The target is a CinA C-terminal domain-containing protein from Alphaproteobacteria.

Target sequence: MRSSSEPYAELAASTIKDRLGADWGLAETGAAGPSGNRYGDAAGHTCIAINGRYNRVFTLETNSDSREENMWQFASETLTLFKKVLSEAN

Starting nanobody, numbered sequentially along the chain: EVQLVESGGGVVQPGGSLRLSCAASGFTVSDYNMYWYRQAAGIERELIAAILVDGDKSYVDSVKGRFTISRDNSENTMYLQMNSLRAEDTGLYYCARFDYTESGNSYTARAIWGQGTLVTVSS

This is the structural model for those sequences.
């Protein structure tokens, strides 16, 4: 299983949730840039997984090679999605 | 149908000001992180400002202190107030959000853009 993939993100989120005994796990794995990764993904590609009461997985493409821009957008979108999933779980 | 329409671009002298608008339809602007990008001729577009769902704002260093992002939920519109404009601010300005669509067992998010509004800063 390669990193920077939905299955990898799902496994990572599930693993951290179980290891910490938490109600939710969150993982993000991708290529911030400036170059893509060894799997052929362009810079600006990431996978986000949220695992808990239910599971959600996302692939995000920013279409940018700016590492700083991508890291900021990956984090911002990941946390916004997590907040939405938590709201729905109530 | 989700749509974004930028307006307010024009020709302005260095040191001048413009206010860009991003009118949204098909969604509520306060429900999404919203972004401004710009693209100069022959260069990749660059992220310049963001307003998050919670209202937090962020700017790249080159515009910090000169540009202000805001939104008006009653008009379903995002704005970019641009002050102290410089020749290097010339470009096509786009607003954007990520559009999350279901694909198999997951969601794929790609930016959706308006048509852009041209800003020309020339002496």

All structures and binding effects here are computed, and would need experiments to confirm them.

Trial 1. In the binder variant Phe98→Tyr + Tyr107→Leu, predicted recognition of the target is poorer. Both positions lie in CDR3. Phe98 rests against target Leu60, Thr62, Gln73 and Glu77, while Tyr107 pairs its backbone with target Val57 and Thr59 and contacts Phe58. The variant cannot be placed reliably, so the cause is unclear. The starting design remains the current lead.

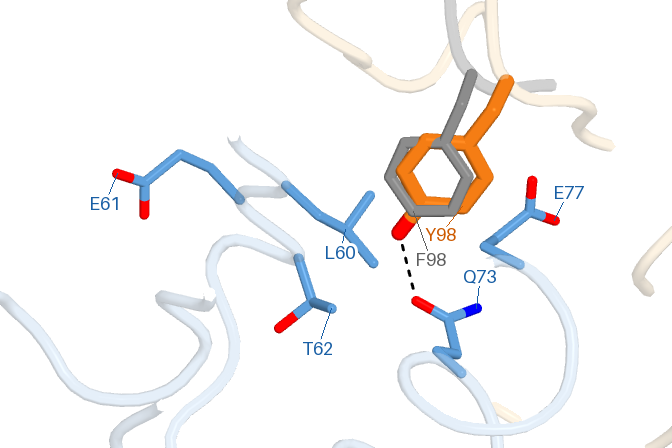
Phe98→Tyr, old side chain gray and new orange, with target Leu60, Thr62, Gln73 and Glu77 in blue. In every panel, a dashed line is a polar contact in that particular model; the discussion ignores those that don't recur across predictions.

Trial 2. The binder is altered by Asp31→Ser + Tyr32→Arg, and its predicted grip loosens. Both original CDR1 residues only graze target Lys84. With no dependable model of the new complex, these light contacts do not explain the loss.

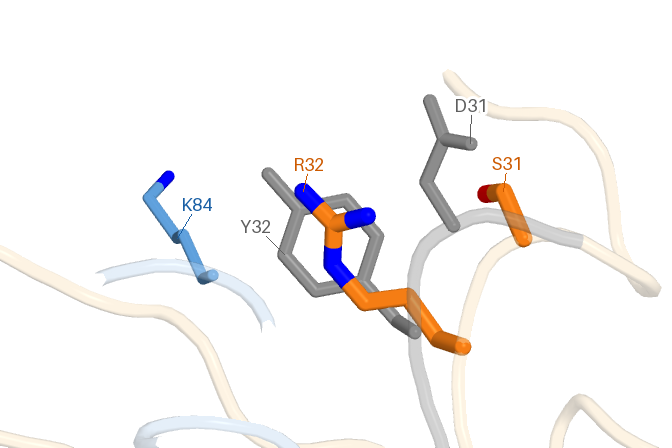
Asp31→Ser + Tyr32→Arg beside target Lys84.

Trial 3. Ala50→Leu + Tyr100→Met is flagged for a predicted affinity loss. Ala50 in CDR2 brushes target Trp72; Tyr100 in CDR3 lies against target Phe58 and Leu81 and hydrogen-bonds to Glu77. Leucine may crowd the first site, or methionine may replace the ring poorly, but their placement is uncertain.

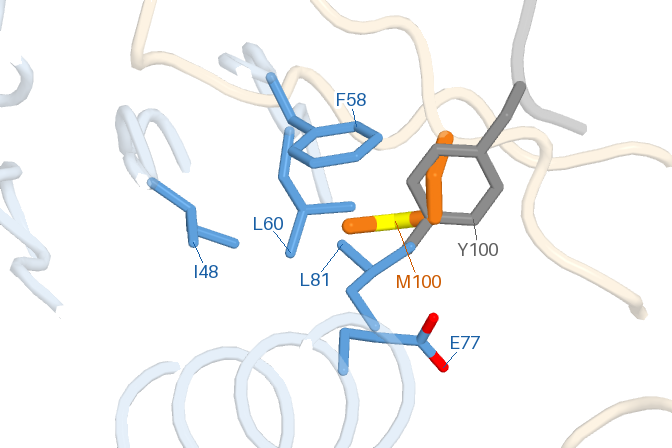
Tyr100→Met, overlaid on the earlier pose, near target Phe58, Glu77 and Leu81.

Trial 4. The change is Asp31→Trp + Tyr35→His, and the modelled hold is looser. In CDR1, Asp31 scarcely reaches target Lys84, whereas Tyr35 contacts target Gln73 and hydrogen-bonds to Glu77. Histidine might be too short to keep that bond, though no trustworthy structure shows this.

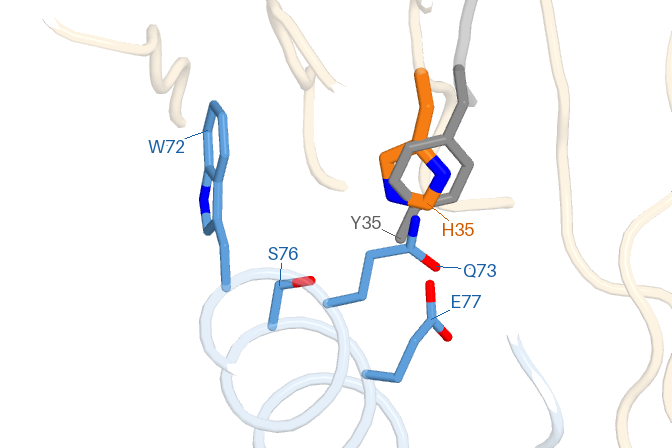
Tyr35→His near target Trp72, Gln73, Ser76 and Glu77.

Trial 5. In the Phe98→Tyr + Ser103→Arg variant, predicted recognition is better. Tyr98 keeps the ring's packing and adds a hydrogen bond to target Gln73. Also in CDR3, Ser103 has no stable partner, but the long, positive Arg103 forms a salt bridge with target Glu6. Elsewhere, binder Ser58 gains a hydrogen bond to target Trp72, and binder Tyr35 loses its packing against Gln73. Either mutation could drive the gain, and both enter the current lead.

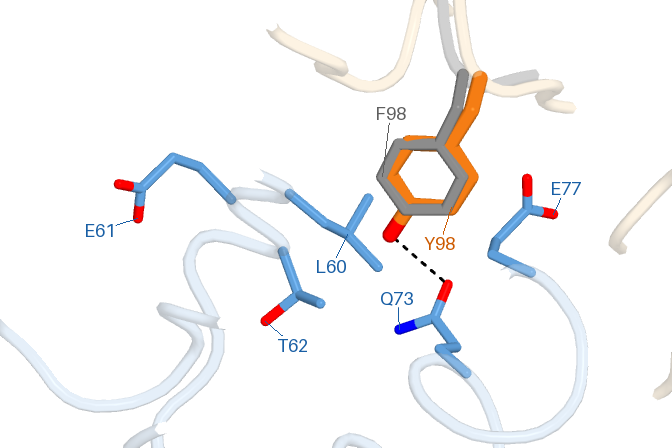
Phe98→Tyr among target Leu60, Thr62, Gln73 and Glu77.

Trial 6. Altering the binder by Ser106→Met + Tyr107→Met greatly loosens its predicted grip. Ser106 in CDR3 hydrogen-bonds to target Glu6 and touches Val57, next to where binder Tyr107 pairs with the target strand. No clear binding mode emerges. Losing serine's hydroxyl or tyrosine's ring may unsettle this stretch.

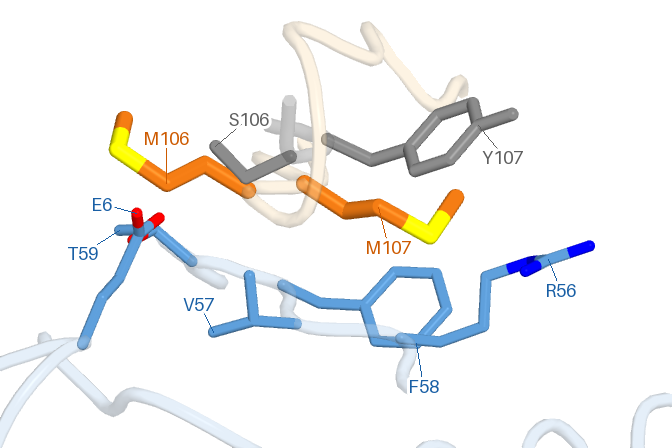
Ser106→Met + Tyr107→Met, overlaid on the earlier pose, with target Glu6, Val57, Phe58 and Thr59.

Trial 7. Tyr98→Phe + Ala109→Leu is flagged for a large predicted affinity loss. Phenylalanine lacks the hydroxyl available to target Gln73. Ala109 in CDR3 makes backbone hydrogen bonds with target Thr59 and Glu61 and sits against Leu60. Leucine may be too bulky for so close an approach, although the variant's geometry is unresolved.

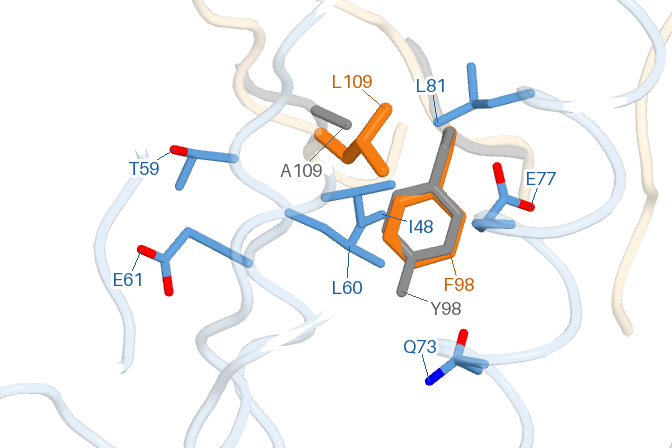
Tyr98→Phe + Ala109→Leu, overlaid on the earlier pose, with target Thr59, Leu60, Glu61 and Gln73.

Trial 8. With Leu52→Gly + Ala109→Lys, the computed hold is much looser. Leu52 in CDR2 only skims target Ser76, while Ala109 lies against the target strand. A long, charged lysine plausibly fits badly beside target Leu60, but glycine could also destabilize CDR2. There is no reliable pose to decide between them.

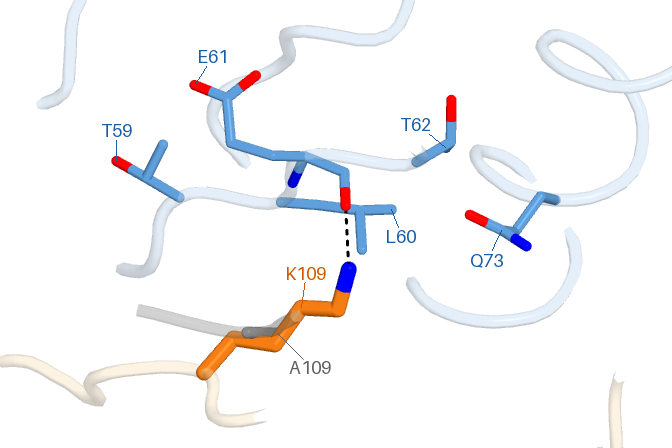
Ala109→Lys beside target Thr59, Leu60 and Glu61.

Trial 9. In the Tyr35→Arg + Asp54→Leu variant, predicted recognition is about unchanged. Arg35 replaces tyrosine's hydrogen bond to target Glu77 with a salt bridge and also bonds to Gln73 and Ser76. In CDR2, Leu54 gives up aspartate's salt bridge with target Lys83. Among other shifts, the bridge from binder Arg103 to target Glu6 disappears. Gains and losses may cancel, and neither mutation is kept.

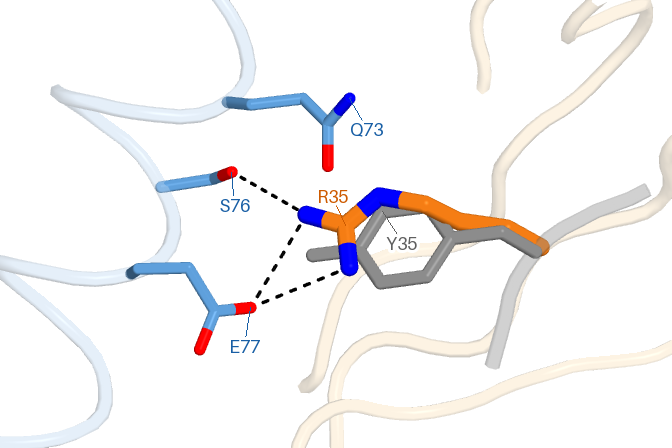
Tyr35→Arg with target Gln73, Ser76 and Glu77.

Trial 10. The binder is altered by Tyr35→Thr + Tyr107→Arg, and its predicted grip loosens sharply. Threonine is probably too short to reach target Glu77 as Tyr35 does, and arginine puts charge where Tyr107 meets target Phe58. Both explanations are tentative because the new contacts are uncertain.

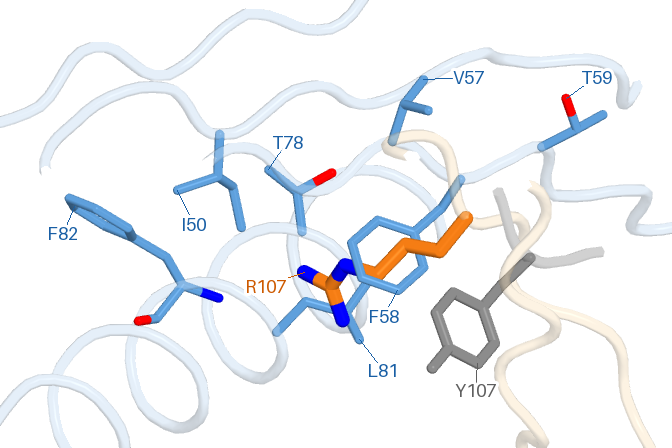
Tyr107→Arg, overlaid on the earlier pose, near target Val57, Phe58, Thr59 and Leu81.

Trial 11. Thr108→Leu + Ala109→Val is flagged for a predicted affinity gain. In CDR3, Leu108 packs against target Thr59, which threonine hardly reaches. Val109 retains alanine's backbone bonds and extends its packing from target Leu60 to Phe58 and Thr59. Modest added hydrophobic bulk seems to suit this strand, despite hydrogen bonds lost at binder Asn33 and Ser58. Both mutations join the current lead.

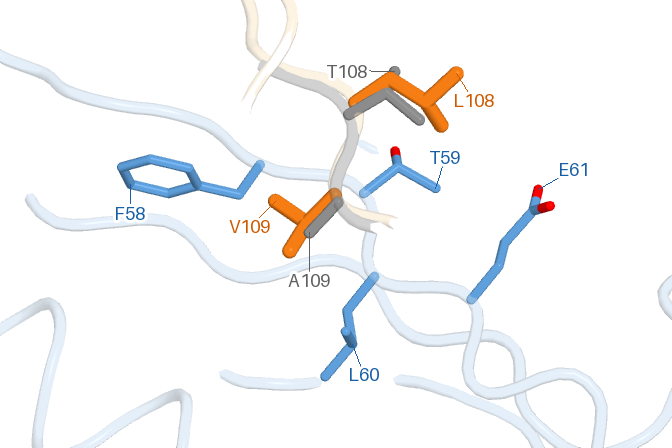
Thr108→Leu + Ala109→Val along target Phe58, Thr59, Leu60 and Glu61.

Trial 12. The change is Leu52→Thr + Asp99→Gly, and the modelled hold is tighter. Thr52 contacts target Trp72 just as leucine does in the current lead, and CDR3 position 99 has no lasting target contact before or after. The benefit may be indirect: binder Asn33 gains a bond to the backbone of target Ser76 and packing against Glu77, and binder Tyr35 again meets Gln73. Both mutations are carried forward.

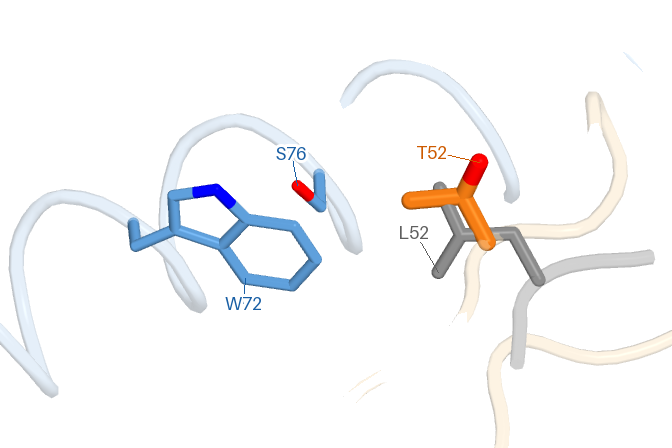
Leu52→Thr beside target Trp72 and Ser76.

Trial 13. In the Tyr98→Phe + Val109→Asp variant, predicted recognition is far poorer. The pair removes the hydroxyl facing target Gln73 and introduces a negative charge where valine meets target Phe58 and Leu60, near Glu61. Burying that charge is probably costly, though the complex cannot be modelled with confidence.

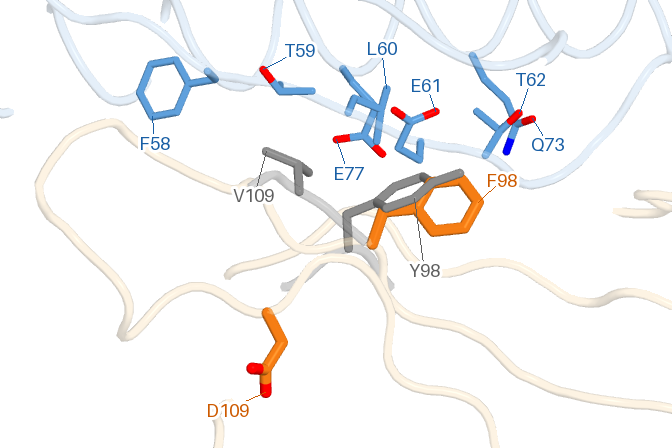
Tyr98→Phe + Val109→Asp with target Phe58, Leu60, Glu61 and Gln73.

Trial 14. Altering the binder by Tyr35→Phe + Tyr107→Leu greatly loosens its predicted grip. Phe35 still touches target Gln73 but loses the hydrogen bond to Glu77. Leu107 preserves the backbone pairing and the contact with target Phe58, although binder Tyr100 no longer packs there. The missing hydroxyl at 35 is a likely contributor, but Leu107 also features in the loss in trial 1 and cannot be cleared.

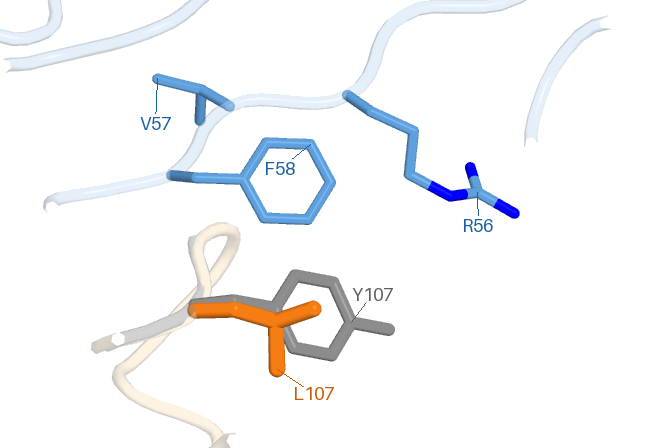
Tyr107→Leu beside target Arg56, Val57 and Phe58.

Trial 15. Thr52→Ile + Tyr98→His is flagged for a large predicted affinity loss. Ile52 keeps the contact with target Trp72. His98 still hydrogen-bonds to target Gln73, trading packing against Glu77 for Thr62. These small differences do not account for the size of the drop.

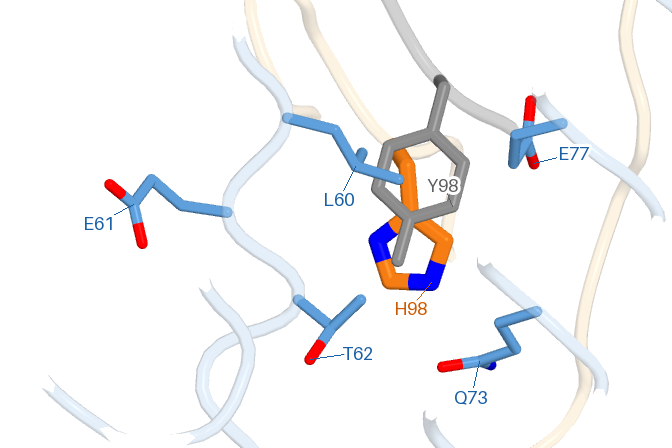
Tyr98→His among target Leu60, Thr62, Gln73 and Glu77.

Trial 16. With Tyr98→Phe + Leu108→Thr, the computed hold is looser. Phe98 keeps the ring contacts but loses the hydrogen bond to target Gln73, and Thr108 only grazes target Thr59. Either lost interaction could matter, and the current lead stands.

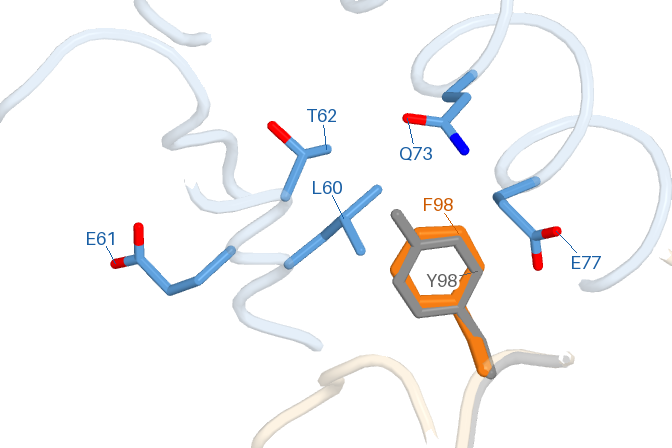
Tyr98→Phe among target Leu60, Gln73 and Glu77.

The best design comes from trial 12 and carries Leu52→Thr + Phe98→Tyr + Asp99→Gly + Ser103→Arg + Thr108→Leu + Ala109→Val. It is predicted to bind far better than the start, with moderate confidence in the modelled interface.

Final sequence: EVQLVESGGGVVQPGGSLRLSCAASGFTVSDYNMYWYRQAAGIERELIAAITVDGDKSYVDSVKGRFTISRDNSENTMYLQMNSLRAEDTGLYYCARYGYTERGNSYLVRAIWGQGTLVTVSS

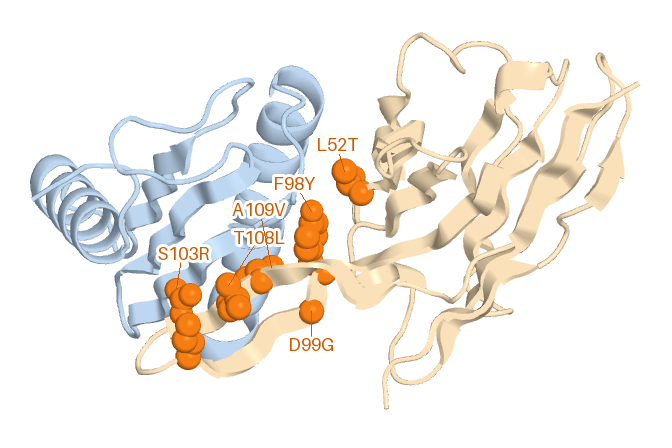
The final complex, with the target pale blue, the binder pale orange and the mutated side chains as orange spheres.

The predictions favor a binder whose CDR3 pairs with the target strand from Val57 to Glu61 through the backbones of positions 107 and 109. The preferred side chains there are a small polar Ser106, an aromatic Tyr107, a hydrophobic Leu108 and a compact Val109. Nearby, binder Tyr100 covers target Phe58 and Leu81, and binder Arg103 offers positive charge to target Glu6.

Against the target helix, they favor packing combined with hydrogen bonds: binder Tyr98 and framework Tyr37 toward Gln73, and binder Asn33 and Tyr35 toward Glu77, with arginine a possible alternative at 35. Binder Ala50, Thr52 and Ser58 meet target Trp72, and binder Asp54 pairs with target Lys83.

They disfavor leucine or charge at 109, phenylalanine or shorter polar residues at 35, and replacing tyrosine at 98, 100 or 107. Every mutation is tested with a partner, so each single-position preference remains an inference.